The binder covers a surface of a DNA-binding response regulator from Sphingomonadales that runs from a helix, with its neighbouring loop and strand, across to a second, arginine-rich helix and the loop before it.

Target sequence: MPTVDLLVTSPPGFAAQDVAPDGFELRLGRLDRAVPGDGPVWIALDWELEGETGLDRCKALRADPRYVRAHIVMLLPENSLDDARAALAAGANDAMLAPLDPDKLREQMEKLLPQQAQSAHGGRLQYGPLLVDCDAIQARWNGTLLQLPLNEFRLLYFLGCNANRVLSRNELIAGLGKDDQPIDERTVDVWVARLRRALAQAGAEGVVRTVRPLGYVLDLD

The starting design is a helical minibinder of 93 residues: SASLIRAIRRLLKEMYADFGGYDDKLSNRLNEMLRLINKIANSSDKEEMKEYISEIEDITFEIEGKYGFLGDEFLMDVDLLFIFLRALRDALN

This is the structural model for those sequences.
């Protein structure tokens, strides 16, 4: 059974079993003492911390190689648009009203931690330096974790499943499962640019290539 | 609650000011979402309110796909919309 680490900055008021998503063993720990494993890392980050702000800690976590793929939830003291905006700008993935509700957190984990791909074919793509694990929502390039939002992760998985084959923008849209809403092909270009930046940070520059006017290809030969 | 509705309305007005000038279709969709949030503010029927939230979410997905090329600032505002819409839906349960 795969493991997810949930790291907190203050006592959470619940046990690990209260938040454990289906199909995962959850390890609940303190952020300041944790040694995270190789699986998904979730961080519930308080707005105010002893000696610093949660915003400053969030920025530091995003610069820390151990937390490249961490899903950071900022806990807000109130439903403030300005505070939520600041949290996202600091690198948080999400914001929730304090105190942390274990049911809401478990629901989010269940949405974002894929379960069906794991059971069908292991939910894993290993192709040269690329490892994509759909169960963990985790990708690595030569062992280096990639920091990817969900759309860019899905793009990387779909490109990897079709490695070395040029995919049109419409094929990419279909592969993301966004066929019920009109999507401008230029939006795909923004998502690819964001994916390229994450790959470059891991030393994988140039592996996603533009083939004008046809589309994009992930080169893994 | 009333604070979540105010946050969503303010965000939509900011998006309209920042991005609504791009084309008439985007400004119309943003105005439609403003109209829907005002309907939520005036409703006392939780199921009706959840229907309006779903309509706003649908428009949000639409504009994300059609206008995401406007850049990271636009996409951050889309992320904020989803955060506050989820919070509003949760407050009705």
């Amino acid at each position: 059974m795969p493991t997810v680490d949930l790291l907190v900055t203050s006592p959470p008021g619940f046990a690990a079993q209260d938040v454990a998503p289906d199909g995962f063993e959850l390890r609940l720990g303190r952020l300041d003492r944790a040694v995270p494993g190789d699986g998904p890392v979730w961080i519930a980050l308080d707005w105010e911390l002893e000696g610093e702000t949660g915003l400053d800690r969030c920025k530091a976590l995003r610069a820390d190689p151990r937390y490249v793929r961490a899903h950071i939830v900022m806990l807000l003291p109130e439903n403030s648009l300005d505070d939520a905006r600041a949290a996202l700008a600091a690198g948080a993935n999400d914001a929730m009203l304090a105190p942390l509700d274990p049911d809401k957190l478990r629901e989010q984990m269940e949405k974002l931690l894929p379960q069906q791909a794991q059971s069908a074919h292991g939910g894993r793509l290993q192709y040269g330096p690329l490892l994509v694990d759909c169960d963990a929502i985790q990708a690595r390039w030569n062992g280096t974790l990639l920091q990817l939002p969900l759309n860019e992760f899905r793009l990387l998985y779909f490109l990897g499943c079709n490695a070395n084959r040029v995919l049109s923008r419409n094929e990419l849209i279909a592969g993301l499962g966004k066929d019920d809403q009109p999507i401008d092909e230029r939006t795909v270009d923004v998502w690819v640019a964001r994916l390229r930046r994450a790959l470059a940070q891991a030393g994988a520059e140039g592996v996603v290539r533009t083939v004008r006017p046809l589309g994009y290809v992930l080169d893994l030969d | 609650s009333a604070s979540l509705i105010r946050a969503i309305r303010r965000l939509l007005k900011e998006m309209y000011a920042d991005f609504g000038g791009y084309d008439d279709k985007l400004s119309n969709r943003l105005n439609e979402m403003l109209r829907l949030i005002n309907k939520i503010a005036n409703s006392s029927d939780k199921e009706e309110m959840k229907e309006y939230i779903s309509e706003i979410e649908d428009i949000t997905f639409e504009i994300e796909g059609k206008y995401g090329f406007l850049g990271d600032e636009f996409l951050m505002d889309v992320d904020l919309l989803f955060i506050f819409l989820r919070a509003l839906r949760d407050a009705l349960n």

Every structure and every shift in binding described here comes from computation, and none has been checked by measurement. Each design is made from, and compared with, the best one so far, called the reference.

## Design 1: position 66

How does K to T at position 66 affect binding?

Predicted binding improves. In the binder's third helix, K66 rests against target P182, whereas the threonine has no lasting partner in this model. The contacts do not explain the gain. T66 is carried forward in the new reference.

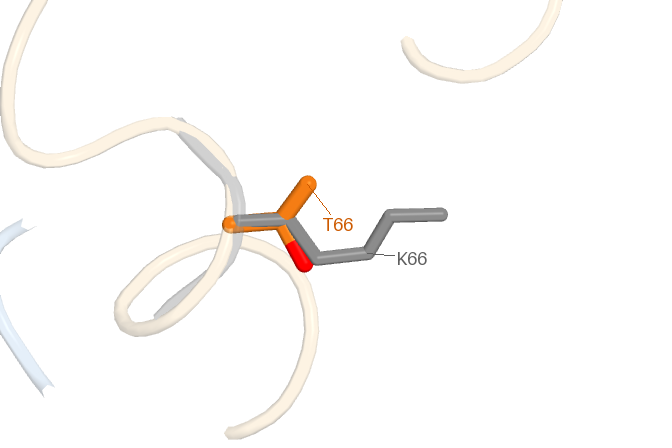
K to T at position 66, with the old binder laid onto the new pose, the old side chain gray and the new orange; target residues, blue in close-ups, are too distant to appear here. Here and below, any dashes link polar atoms that lie close in one sampled model; some don't hold up in repeat predictions, and the text doesn't count them.

## Design 2: position 84

F to I at position 84: keep or toss?

Toss; predicted binding is far worse. F84, in the binder's fourth helix, lies against target N79, S80, L81 and A84. With isoleucine the binder cannot be placed reliably, so its contacts are unknown. A shorter, branched side chain probably cannot cover this patch as the flat ring does.

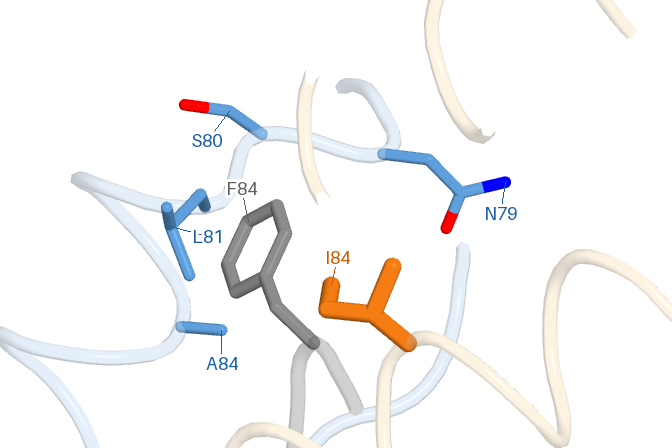
F to I at position 84, with target N79, S80, L81 and A84.

## Design 3: position 87

Does A to W at position 87 leave the target more firmly bound than the reference does?

Yes, far more firmly, by prediction. The alanine in the fourth helix only grazes target N79. Tryptophan settles against N79 and reaches A95, M96 and L97 on the target's strand, while binder S3 gains a hydrogen bond to N79. The large ring likely buries surface that a methyl group leaves open. W87 joins the reference.

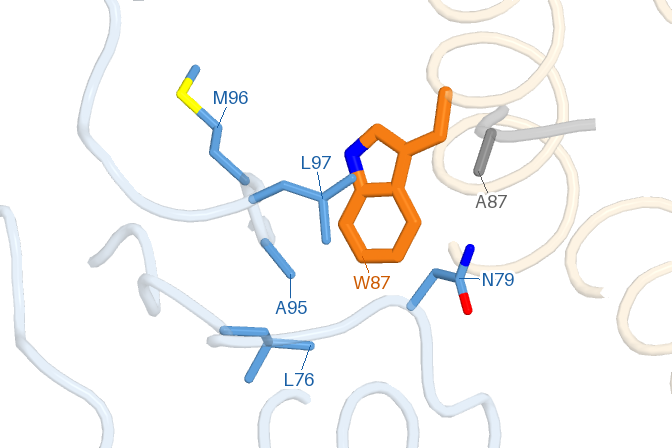
A to W at position 87, with target L76, N79, A95, M96 and L97.

## Design 4: positions 55 and 69

True or false: E to Q at position 55 with F to Y at position 69 binds less tightly than the reference?

False; it is predicted to bind more tightly. Both sites are in the third helix. Position 55 has no persistent target contact before or after, and either ring at 69 lies against target D184 and R186. The pair removes a negative charge and adds a hydroxyl, but the contacts do not reveal which matters. Both replacements are carried forward.

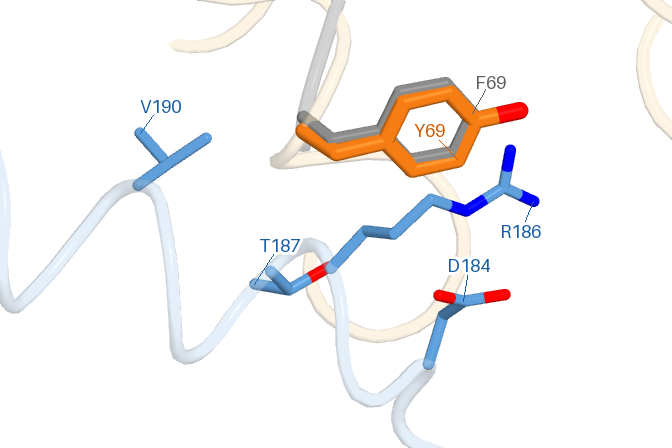
F to Y at position 69, with target D184, R186, T187 and V190.

## Design 5: positions 14 and 66

What happens to binding with E to R at position 14 and T to F at position 66?

Computed binding is impaired. E14, in the first helix, forms a salt bridge with target R85; arginine still touches R85 but sets one positive charge beside another. Binder T66, which in the current reference hydrogen-bonds to the backbone of target P182, gives way to a ring resting on P182 and D184. Binder W87 also loses a hydrogen bond to the backbone of target A95. Repulsion and lost hydrogen bonds are both plausible causes, and neither replacement is kept.

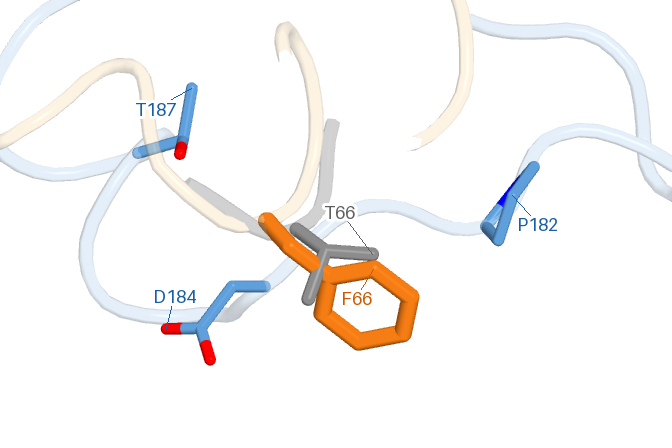
T to F at position 66, with target P182, D184 and T187.

## Design 6: positions 3 and 4

S to N at position 3 with L to Y at position 4: keep or toss?

Toss; modelled binding worsens. At the start of the first helix, S3 hydrogen-bonds to target N79 and L4 leans on the same residue. The new asparagine hardly reaches N79, while the tyrosine keeps that contact and adds target L97. Binder W87 loses its hydrogen bond to target A95. The added packing apparently fails to repay the lost bonds, though this design cannot apportion the blame.

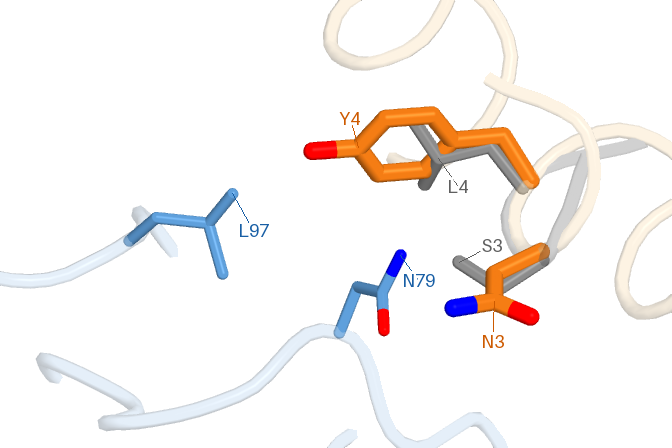
S to N at position 3 and L to Y at position 4, with target N79 and L97.

## Design 7: positions 10 and 11

Is the target held more firmly after R to D at position 10 and L to F at position 11?

No, less firmly, according to the prediction. R10, in the first helix, lies against target L81 and forms a salt bridge with D82, despite the target's positive R85 nearby. Aspartate keeps neither contact, and its charge is a poor match for D82. Position 11 moves from target L81 to R85.

Elsewhere, binder A7 gains target L81, and binder W87 trades target M96 for L76 and S80. Target N79 loses its hydrogen bond with binder S3 and its packing with F84. The missing salt bridge may contribute, but too much changes to isolate it.

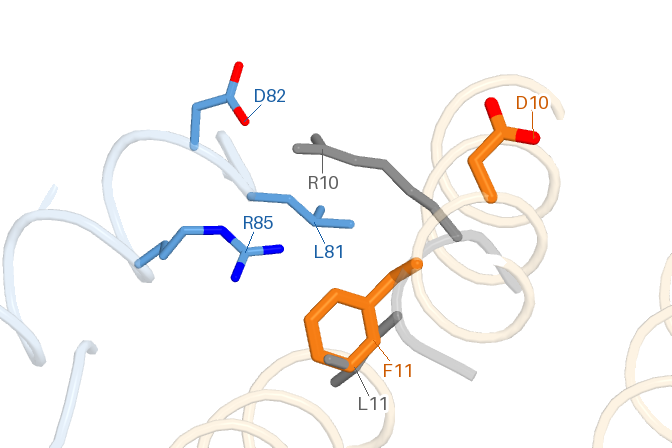
R to D at position 10 and L to F at position 11, with target L81, D82 and R85.

## Design 8: position 64

True or false: E to N at position 64 loosens binding relative to the reference?

False; predicted binding is roughly equal. E64, in the third helix, only brushes target T187, while asparagine meets target A193 in a shifted pose. Binder D58 gains a salt bridge with target R186, and binder F61 leaves target Q181 for R186 and D189. Binder G65 loses its backbone hydrogen bonds to target D184 and T187. Gains and losses seem to cancel, and the reference stands.

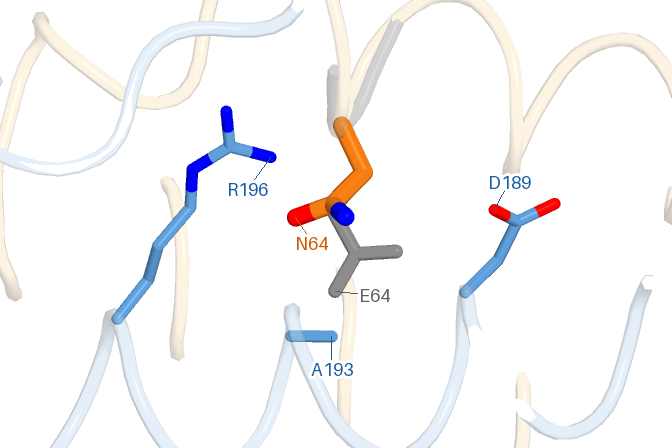
E to N at position 64, with the old binder laid onto the new pose, near target D189, A193 and R196.

## Design 9: position 10

How does binding respond to R to G at position 10?

It is predicted to be greatly impaired. Glycine gives up both the packing against target L81 and the salt bridge with D82, and makes no stable contact in return. This single replacement supports a role for arginine's long, charged side chain. Glycine may also loosen the first helix, which could explain why the loss exceeds that with aspartate, although that design changed position 11 too.

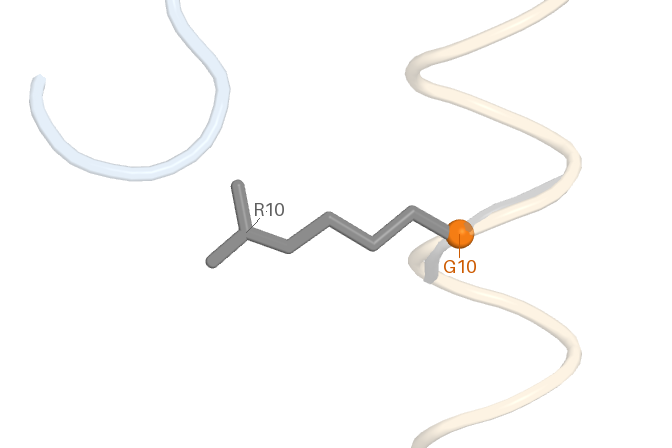
R to G at position 10, with the old binder laid onto the new pose and no target residue near enough to draw.

## Design 10: position 83

Should I to Y at position 83 be kept or tossed?

Tossed; computed binding falls sharply. I83, in the fourth helix, fits against target L88, D94 and A95. The tyrosine design yields no trustworthy arrangement of the complex. One inference is that this space suits a compact aliphatic group and cannot take a long ring with a polar tip.

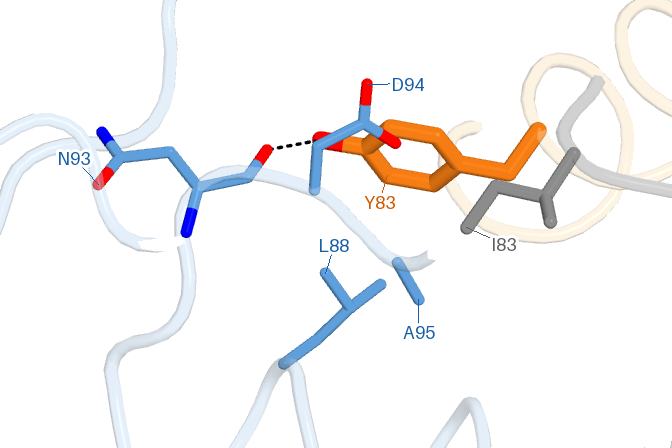
I to Y at position 83, with target L88, N93, D94 and A95.

## Design 11: position 68

Does G to V at position 68 give a firmer hold on the target?

No, the expected hold is about as firm. The backbone of G68, in the third helix, hydrogen-bonds to target T187, whereas valine finds no consistent partner. The pose moves, separating binder F61 from target Q181 and breaking the bonds from binder G65 to target D184 and T187. The contacts do not show why this costs so little. The reference retains glycine.

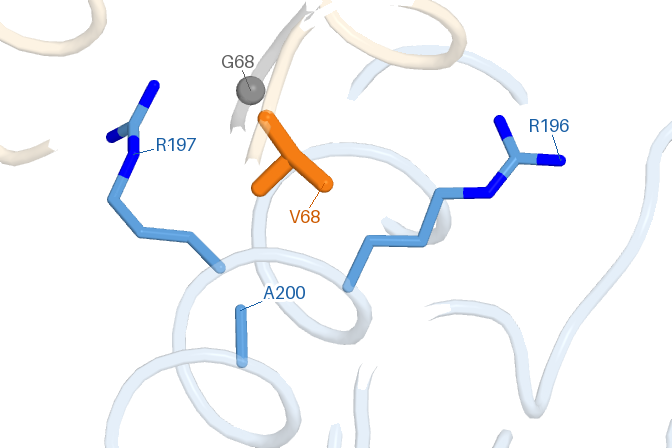
G to V at position 68, with the old binder laid onto the new pose, near target R196, R197 and A200.

## Design 12: positions 84 and 90

True or false: F to M at position 84 with D to T at position 90 binds less tightly than the reference?

True, it is modelled as binding less tightly. Methionine retains only target L81 from the patch that F84 covers. Further along the fourth helix, D90 forms a salt bridge with target K104, which the neutral threonine scarcely touches. Binder W87 gains target L76 and A84 but loses its bond to A95; binder S3 loses its bond to target N79, and binder R10 its packing on target L81. Either reduced coverage or the lost charge pair could be responsible.

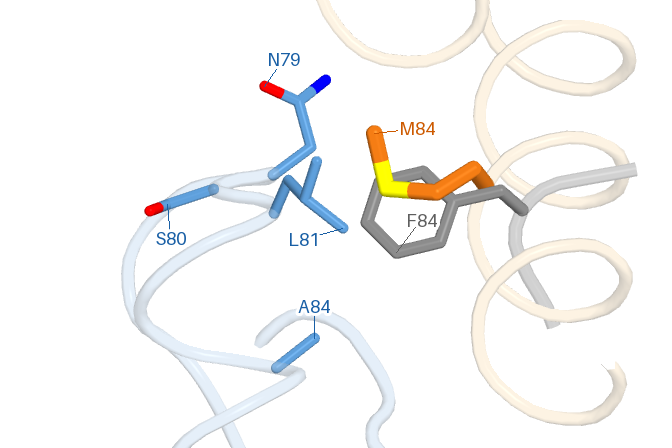
F to M at position 84, with target N79, S80, L81 and A84.

## Design 13: positions 64 and 84

What is the effect of E to A at position 64 together with F to Y at position 84?

Predicted binding is impaired. Position 64 exchanges a glancing contact with target T187 for equally faint ones with V190 and A193. Tyrosine at 84 still lies against target N79 and L81 and hydrogen-bonds to the backbone of S80 and L81, but no longer packs against S80 or A84.

Binder D58 gains a salt bridge with target R186, binder F61 moves from target Q181 to D184 and R186, and binder G65 loses its backbone bonds. A similar rearrangement is neutral in design 8, which casts suspicion on the tyrosine's hydroxyl without proving it the cause.

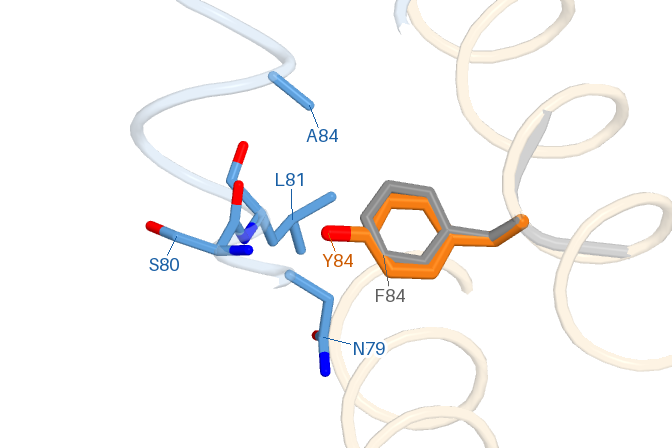
F to Y at position 84, with the old binder laid onto the new pose, beside target N79, S80, L81 and A84.

## Design 14: positions 76 and 80

M to N at position 76 with L to Q at position 80: keep or toss?

Toss; binding is predicted to be much worse. From the fourth helix, M76 covers target L88 and A89, and L80 covers target A84, R85 and L88. With both replacements, the binder's placement becomes uncertain. Polar amides probably suit this largely hydrophobic surface poorly, since burying them costs their hydrogen bonds to water. Their separate effects are unknown.

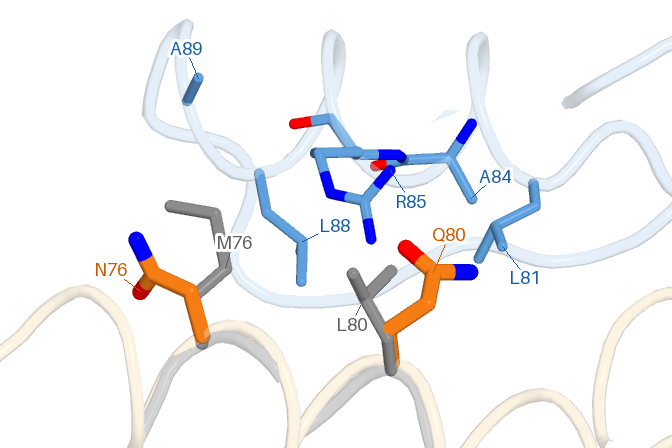
M to N at position 76 and L to Q at position 80, laid onto the earlier design's pose, with target L81, A84, R85, L88 and A89.

## Design 15: position 4

Does L to Y at position 4, on its own, leave the target more firmly bound?

No, less firmly, as computed. Tyrosine rests on target N79 just as leucine does, but binder W87 again loses its hydrogen bond to the backbone of target A95. The bulkier residue may nudge the tryptophan, which also touches N79. This replacement could thus account for the loss in design 6, leaving the effect of asparagine at position 3 unresolved.

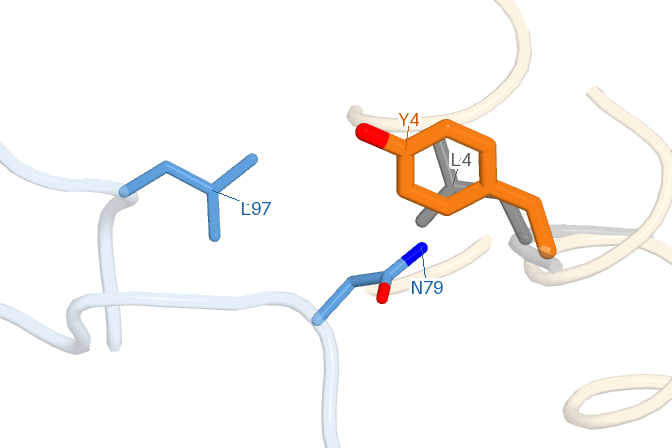
L to Y at position 4, with target N79 and L97.

## What the target wants

The best overall is design 4, predicted to bind far better than the start. It carries E to Q at position 55, K to T at position 66, F to Y at position 69 and A to W at position 87.

Its sequence: SASLIRAIRRLLKEMYADFGGYDDKLSNRLNEMLRLINKIANSSDKEEMKEYISQIEDITFEIEGTYGYLGDEFLMDVDLLFIFLRWLRDALN

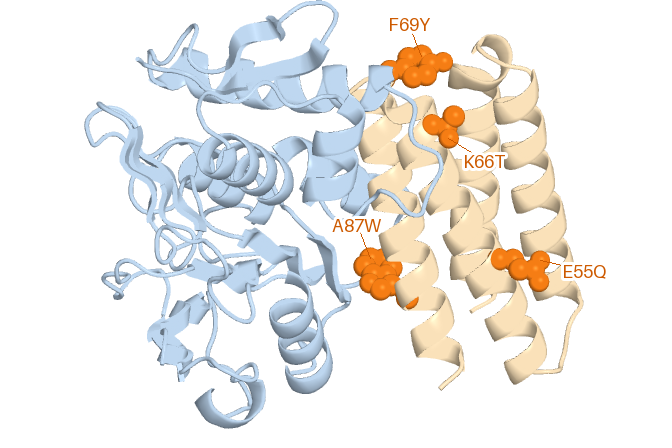
The final complex, with the target pale blue, the binder pale orange and the side chains that differ from the start as orange spheres.

The predictions favor a hydrophobic face on the binder's fourth helix: M76, L80 and a compact I83 around target L88, phenylalanine at 84 beside target L81, and tryptophan at 87 reaching the target's strand. That tryptophan gives the largest predicted gain.

Around this face, the favored design pairs opposite charges: binder R10 with target D82, binder E14 and D77 with target R85, binder R86 with target D94, binder D90 with target K104, and binder D72 with target R194 and R197. Of these, only R10 is tested alone. In the third helix, the predictions prefer T66 and the combination of Q55 and Y69, and tolerate N64 or V68 without benefit.

They disfavor glycine at 10, tyrosine at 4 or 83, and polar amides at 76 and 80 together. Every design that gives up the binder's F84, or its salt bridge at 10, 14 or 90, is also predicted to bind less well, though most of those carry a second replacement.